# Mutating a minibinder against a secreted protein from Mycobacteriaceae

The target is a secreted protein from Mycobacteriaceae, or possibly one domain of it.

Target sequence: MAGAFFVLASAVPATAEPNGTAPSLPAFAPHPSDWAPNYTVFPYNLWQVRVTPEQIDAQRESCQWFNAQYGTLMSQIVGFQNFLGAQHDYWTAPGVQAAGDAVRANVDQSASFLDPRAHTLYITNYPDQSQYSPLYNGDSIYHLWYQLTQISDKIAKQQPSGVINANIATANVYGNVIRDSGVCNGA

Starting minibinder sequence: MTELQDGNYKAVEEDGKIYLSYKGERALIFDLDGNLIEQESERPSETLERLAALALRYLRRKR

The predicted pose of the binder on its target:
Amino acid sequence: MAGAFFVLASAVPATAEPNGTAPSLPAFAPHPSDWAPNYTVFPYNLWQVRVTPEQIDAQRESCQWFNAQYGTLMSQIVGFQNFLGAQHDYWTAPGVQAAGDAVRANVDQSASFLDPRAHTLYITNYPDQSQYSPLYNGDSIYHLWYQLTQISDKIAKQQPSGVINANIATANVYGNVIRDSGVCNGA
Amino acid sequence: MTELQDGNYKAVEEDGKIYLSYKGERALIFDLDGNLIEQESERPSETLERLAALALRYLRRKR
């Protein structure tokens, strides 16, 4: 029986292509509409006294962003985190810096859009009406925006992939509040 | 009230912060505005999500 001679390939293969640099997201452009938050969640008589047109506009525009880009953006953040972790958190590994810059650009673009709207929606002054805030669960937009800013900062500082775990988790929790409440439906 | 517990997941308010633990081991710290302050453990994201959700439940009950 003739034995076959095998030359074993090196155990160190050529560096695999990264999971891909995240494609650019378009700068989000809100559009006018007659959409408004659902009155049935908020006592009608308090809505007319406590909610301003500016707050309604901020929620409509933030909800339009959420419906259009939130899911893709979070997938891109997790994709970068997984890629960085697969490179053992070595920021000098091929493609890591470019992938980080690409996802950070998308994060910063969304955070810049949300920033003024998030601050308009950050309502803390109705303790007796917490479940009936003027923008039912709209303050979750502020907390989501805050996590995006922290993710951007940590990427800029070349932090290990595990350092953004809690930021992603917290962003997911607030995103789930927005999604599960239906507060952005139809926006 | 200064704490909320859901099985192995626990939130304790102390000194203006919410300390979140899983099975007695601290993992996250939130402020009273619902902002994440610190991650103390590299726990899988599903555990951290449940802890962050518990922080939100604590804040809503407190108000």

All structures and effects on binding described here are computed by a model, not measured.

Step 1. With the binder mutations p.Asn35Trp, p.Gln39Glu and p.Glu49Ile, predicted binding drops far below that of the starting design. Originally, binder Asn35 hydrogen-bonds to target His143, Gln39 to the backbone of target Gly162 and Ala166, and Glu49 to target Asn172. The variant cannot be placed reliably on the target, so its contacts are unknown, and no single mutation can be blamed. The starting design remains the current lead.

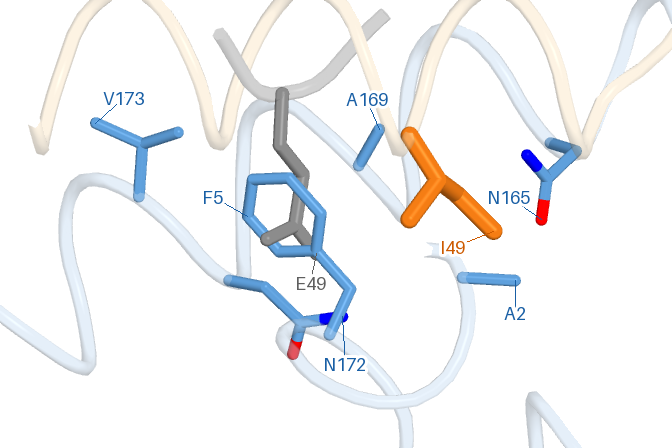
Binder mutation p.Glu49Ile, with the old side chain in gray, the new one in orange, and target residues including Ala169, Asn172 and Val173 in blue. Throughout, dashed lines are the polar contacts of just the one model drawn; the text counts only contacts that most of the models share.

Step 2. Once p.Arg43Asn, p.Glu49Ser and p.Ala52Val are introduced, binding is expected to fall sharply relative to the current lead. Binder loop position 43 only grazes target Asn165 with either residue. In the binder's helix, Ser49 loses the hydrogen bond to target Asn172 and most of the contact with Ala169, while Val52 reaches target Thr170 as well as Val173. The helix mutations seem the likelier causes, though this step cannot separate them.

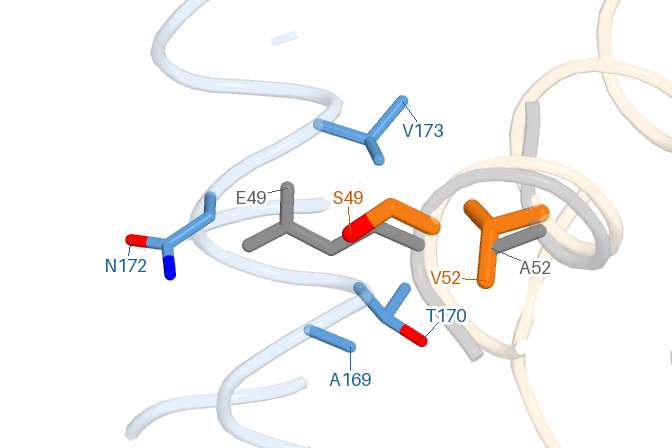
Mutations p.Glu49Ser and p.Ala52Val with target Ala169, Thr170, Asn172 and Val173.

Step 3. Assessed for binding, the p.Gln39Val variant is predicted to hold the target far more strongly than the current lead. This strand position gives up its hydrogen bonds to the target backbone, and valine instead rests against target Val163 and Ala166. A compact hydrophobic residue that favors strands plausibly suits this nonpolar patch better than a flexible amide. Elsewhere, binder Ala52 gains contact with target Thr170, and binder Arg63 with target Gln131. The mutation is carried forward.

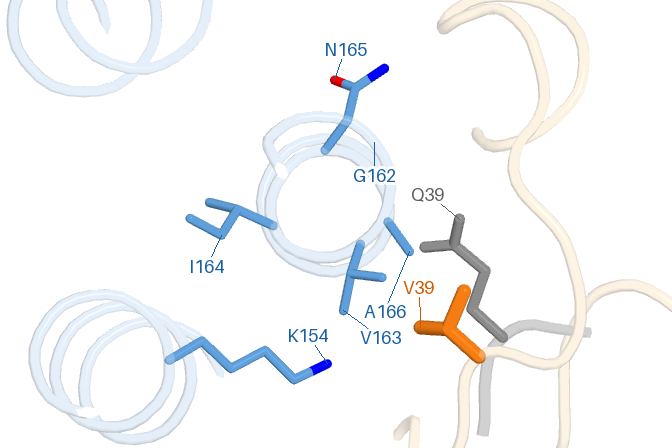
Mutation p.Gln39Val with target residues including Gly162, Val163 and Ala166.

Step 4. The modelled affinity of the variant with p.Leu36Glu, p.Glu49Phe and p.Arg60Lys comes out far behind the current lead. Beforehand, binder Leu36 lies against target Ala166 and Asn167, Glu49 bonds to target Asn172, and Arg60 brushes target Asn137 and Val177. No dependable arrangement emerges for the variant. Burying a charge at loop position 36 could be costly, as could losing Glu49, but neither is tested alone here.

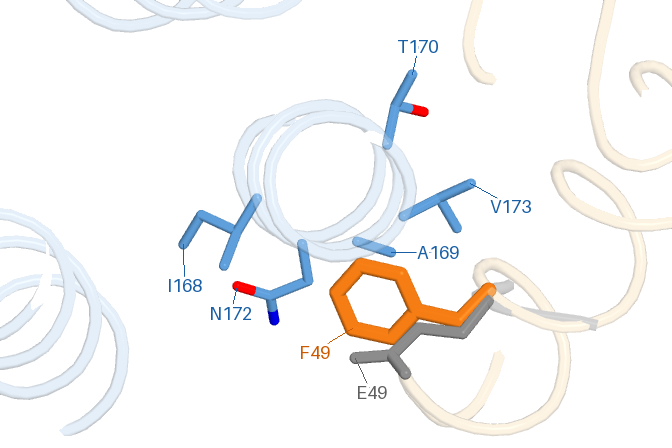
Mutation p.Glu49Phe, laid onto the earlier design's pose, with target residues including Ala169, Asn172 and Val173.

Step 5. Given p.Glu49Asn alone, the binder is predicted to bind much less readily. Asparagine still touches target Ala169 but loses both the packing and the hydrogen bond with target Asn172. Glutamate's reach, its charge or both appear to matter, which may also account for part of the losses in steps 1, 2 and 4. Glu49 stays.

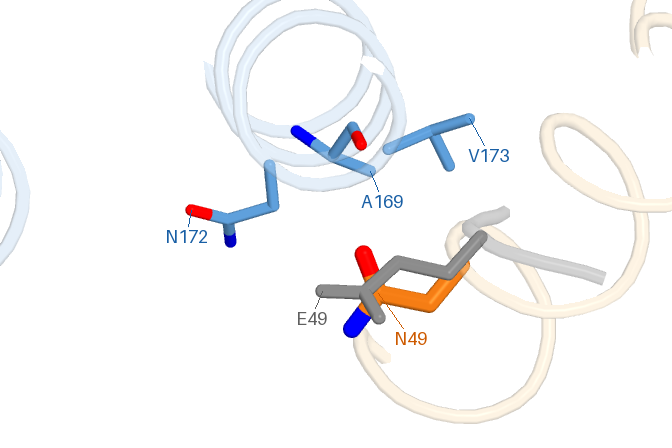
Mutation p.Glu49Asn with target Ala169, Asn172 and Val173.

Step 6. What happens to predicted binding with p.Leu48Asn is that it goes up. Leucine at this helix position leans on target Asn165 and Ala166, whereas asparagine keeps the Ala166 contact and hydrogen-bonds to Asn165. Pairing one amide with another probably helps. Binder Glu42 also gains contact with target Val163, although Val39 loses target Ala166 and Arg63 loses target Gln131. The mutation joins p.Gln39Val in the current lead.

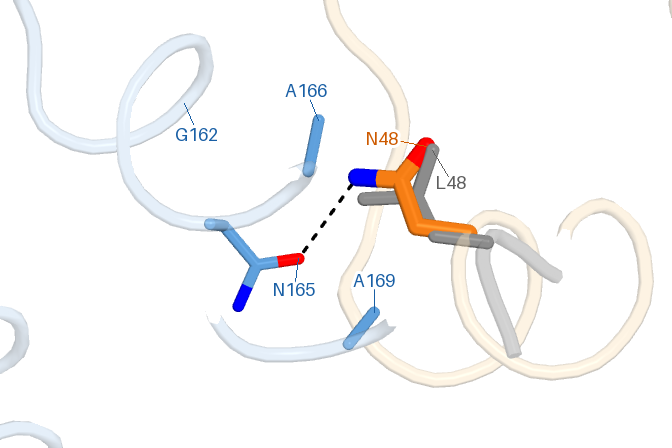
Mutation p.Leu48Asn with target Gly162, Asn165, Ala166 and Ala169.

Step 7. Once p.Arg43Ala is made, binding is expected to stay about level with the current lead. Both side chains merely skim target Asn165, so this loop position seems to contribute little. A salt bridge between binder Arg63 and target Asp139 also disappears at no evident cost. The mutation is not kept.

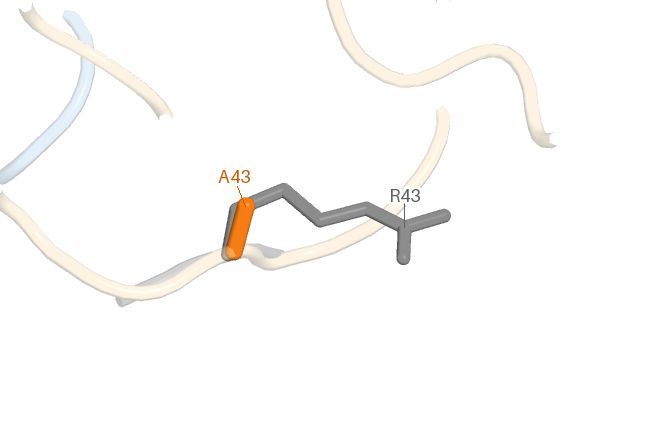
Mutation p.Arg43Ala, with no target residue near enough to draw.

Step 8. When p.Gly34Arg is assessed, the variant is predicted to bind far less strongly than the current lead. Binder Gly34 sits in a loop and hydrogen-bonds through its backbone to target Tyr174. With arginine, the model finds no trustworthy placement. Glycine may be needed because it takes little room or permits an unusual backbone turn, and it is retained.

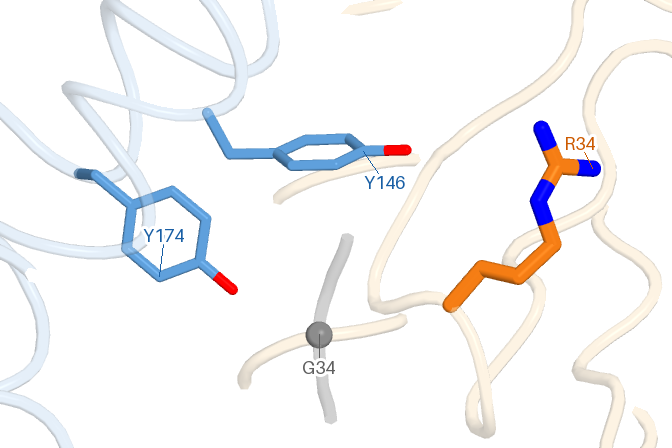
Mutation p.Gly34Arg, laid onto the earlier design's pose, with target Tyr146 and Tyr174.

Step 9. The computed affinity of the p.Leu56Ile variant, set against the current lead, comes out roughly even. From the binder's helix, either isomer nestles against target Val173 and Tyr174. This suggests that hydrophobic character matters more here than exact branching. The current lead keeps leucine.

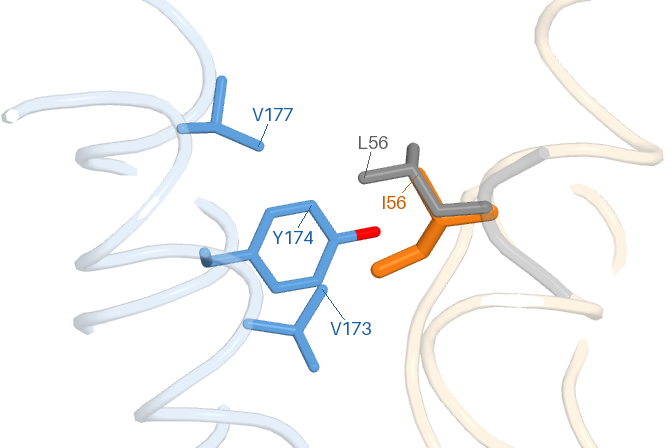
Mutation p.Leu56Ile with target Val173, Tyr174 and Val177.

Step 10. Carrying p.Lys23Arg, p.Phe30Tyr and p.Asn35Asp, the binder is predicted to bind more readily. On a binder strand, Tyr30 preserves the ring's contact with target Thr170 and adds a hydrogen bond to it. Binder Asp35 keeps the loop's bond to target His143 and its contact with Tyr146, and its charge may suit the histidine. Loop position 23 has no persistent target contact before or after. Elsewhere, binder Asp33 settles against target Tyr122, and Ala52 leaves target Thr170. The tyrosine hydroxyl is an appealing explanation, but its effect is not isolated. All three mutations enter the current lead.

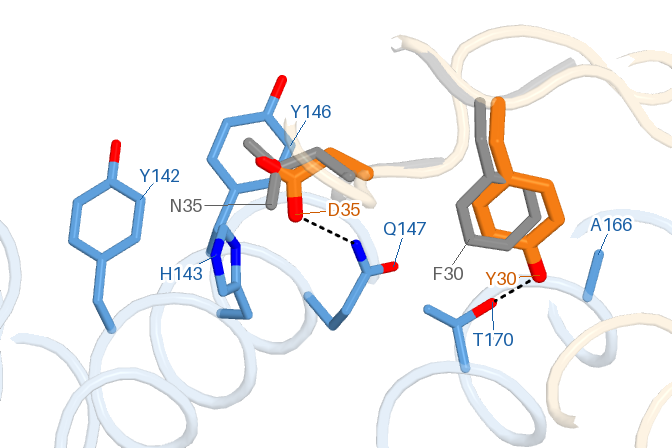
Mutations p.Asn35Asp and p.Phe30Tyr with target residues including His143, Tyr146 and Thr170.

Step 11. With p.Asp33Ala, predicted binding essentially stays put. This loop residue loses its hydrogen bond and packing with target Tyr122, while its backbone bond to target His143 survives. The side-chain contacts therefore look dispensable, perhaps because aspartate is about as well satisfied by water. The current lead is unchanged.

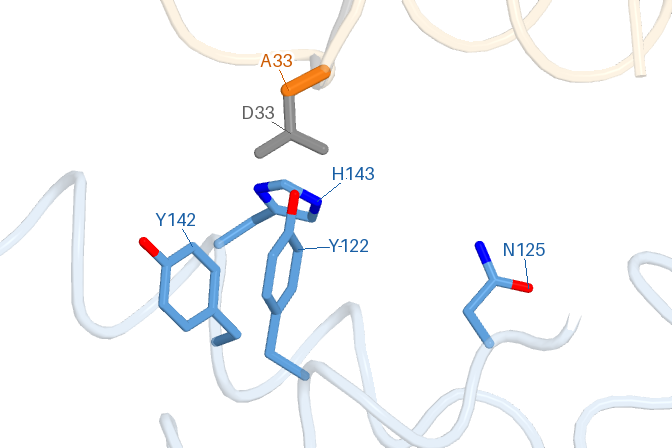
Mutation p.Asp33Ala with target Tyr122, Asn125, Tyr142 and His143.

Step 12. Once p.Tyr30Thr, p.Leu56Glu and p.Arg63Lys are combined, binding is expected to decrease steeply, and the binder's position becomes uncertain. The mutations remove the ring that meets target Thr170 and put a charge where leucine covers target Val173 and Tyr174. Either could hurt, while binder Arg63 has only glancing contact with target Ser130 and Asp139 to lose. None is adopted.

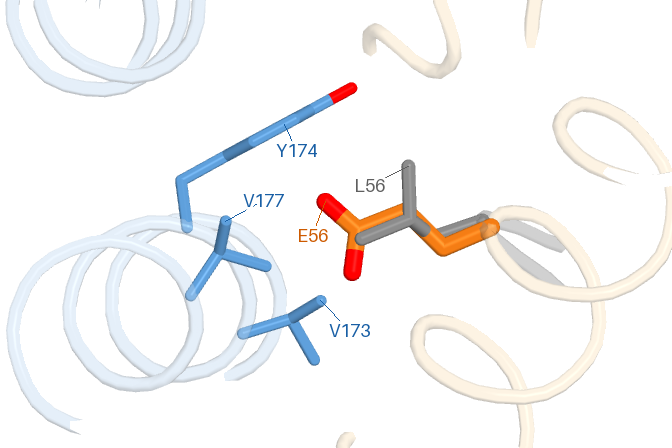
Mutation p.Leu56Glu, laid onto the earlier design's pose, with target Val173, Tyr174 and Val177.

Step 13. On assessment, the p.Ala52Ile variant is predicted to bind much more weakly than the current lead. Alanine fits against target Ala169 and Val173. Isoleucine adds target Thr170, but binder Arg60 loses a hydrogen bond to target Asn137. The larger side chain may wedge the binder's helix out of position, so an added contact need not mean a better fit.

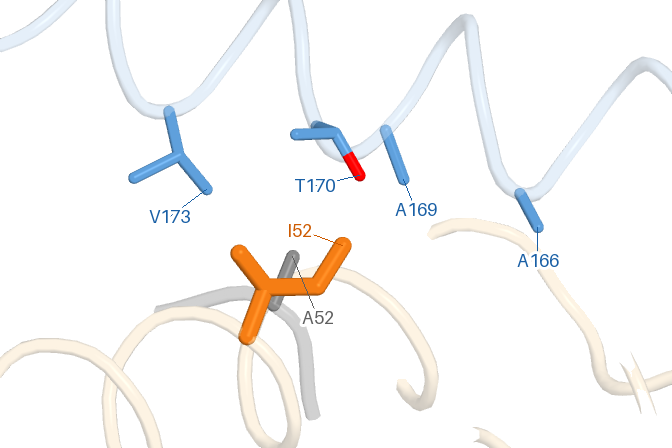
Mutation p.Ala52Ile with target Ala166, Ala169, Thr170 and Val173.

Step 14. The predicted affinity with p.Tyr30Thr alone comes out far behind the current lead. Tyrosine both lies against target Thr170 and hydrogen-bonds to it, whereas the threonine variant has no reliable docked position. A hydroxyl on a short side chain apparently cannot stand in for the ring's bulk and reach. This mutation could by itself explain step 12, leaving the effect of p.Leu56Glu unresolved. Tyr30 stays.

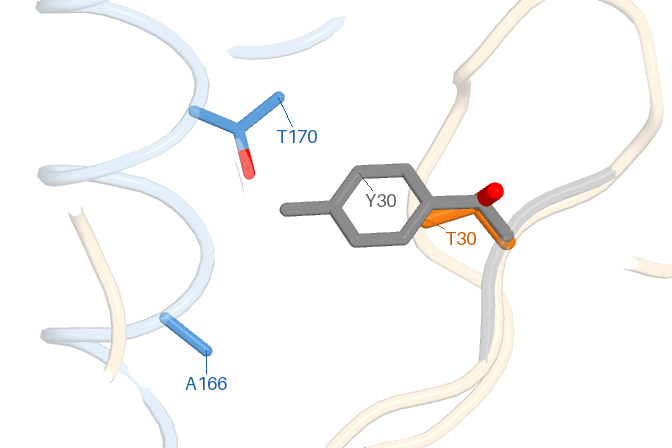
Mutation p.Tyr30Thr, laid onto the earlier design's pose, with target Ala166 and Thr170.

Step 15. Bearing p.Ala52Thr, the binder is expected to bind far less readily. Threonine keeps contact with target Val173 but trades target Ala169 for Thr170. Like valine and isoleucine, it is bulkier than alanine, branched near the backbone and less suited to a helix, any of which could disturb a close fit. Ala52 is retained.

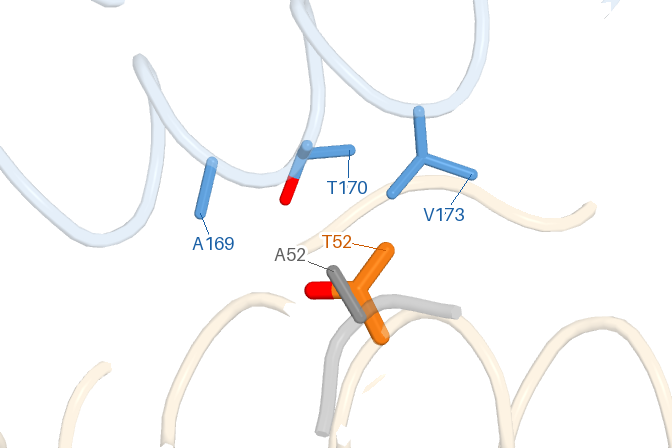
Mutation p.Ala52Thr with target Ala169, Thr170 and Val173.

Step 16. With p.Asn48Asp, p.Glu49Asp and p.Ala52Ser, computed binding goes down a long way. In the binder's helix, Asp48 still bonds to target Asn165, but Asp49 scarcely reaches target Ala169, and Ser52 keeps target Ala169 while losing Val173. The thinner packing fits the sensitivity already seen at positions 49 and 52, though each mutation's share is unknown. All three are set aside.

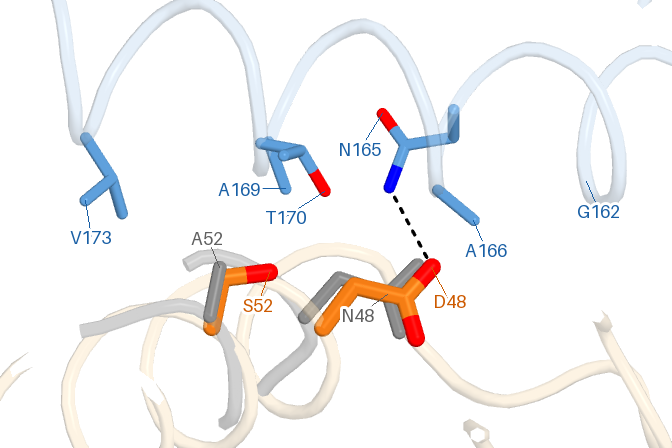
Mutations p.Asn48Asp and p.Ala52Ser with target residues including Asn165, Ala169 and Val173.

The best design overall is the lead from step 10, carrying p.Lys23Arg, p.Phe30Tyr, p.Asn35Asp, p.Gln39Val and p.Leu48Asn. It is predicted to bind far better than the starting design, and its interface is modelled with confidence.

Final sequence: MTELQDGNYKAVEEDGKIYLSYRGERALIYDLDGDLIEVESERPSETNERLAALALRYLRRKR

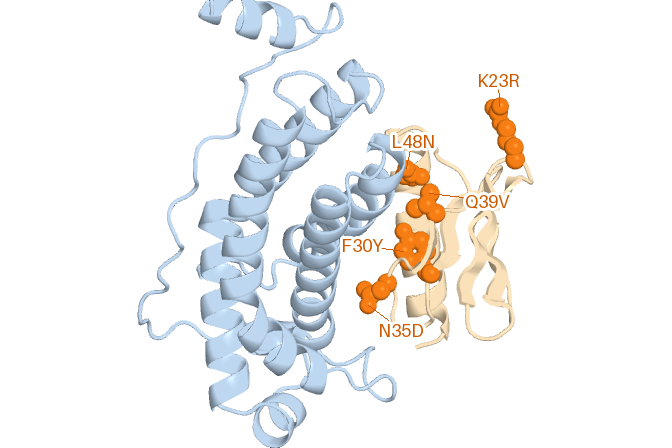
The final complex, with the target in pale blue, the binder in pale orange, and side chains that differ from the start as orange spheres.

The predictions favor a binder that fits closely over the target's largely nonpolar helical surface from Val163 to Val177 and offers hydrogen bonds to the polar groups along it. On the binder's strands, that means valine at 39 against target Val163 and an aromatic ring at 30 against target Thr170. On its helix, they favor asparagine at 48 for target Asn165, glutamate at 49 and a small alanine at 52 beside target Ala169, and leucine or isoleucine at 56 over target Val173 and Tyr174.

In the binder's loop, the favored design keeps Gly34 for its backbone bond to target Tyr174, a hydrogen-bonding residue at 35 for target His143, and Leu36 against target Ala166 and Asn167, although 35 and 36 are never varied alone. The side chains at binder positions 33 and 43 appear to matter little. The changes to avoid are enlarging Ala52, shortening Glu49, putting a bulky residue at Gly34 and removing the ring at position 30.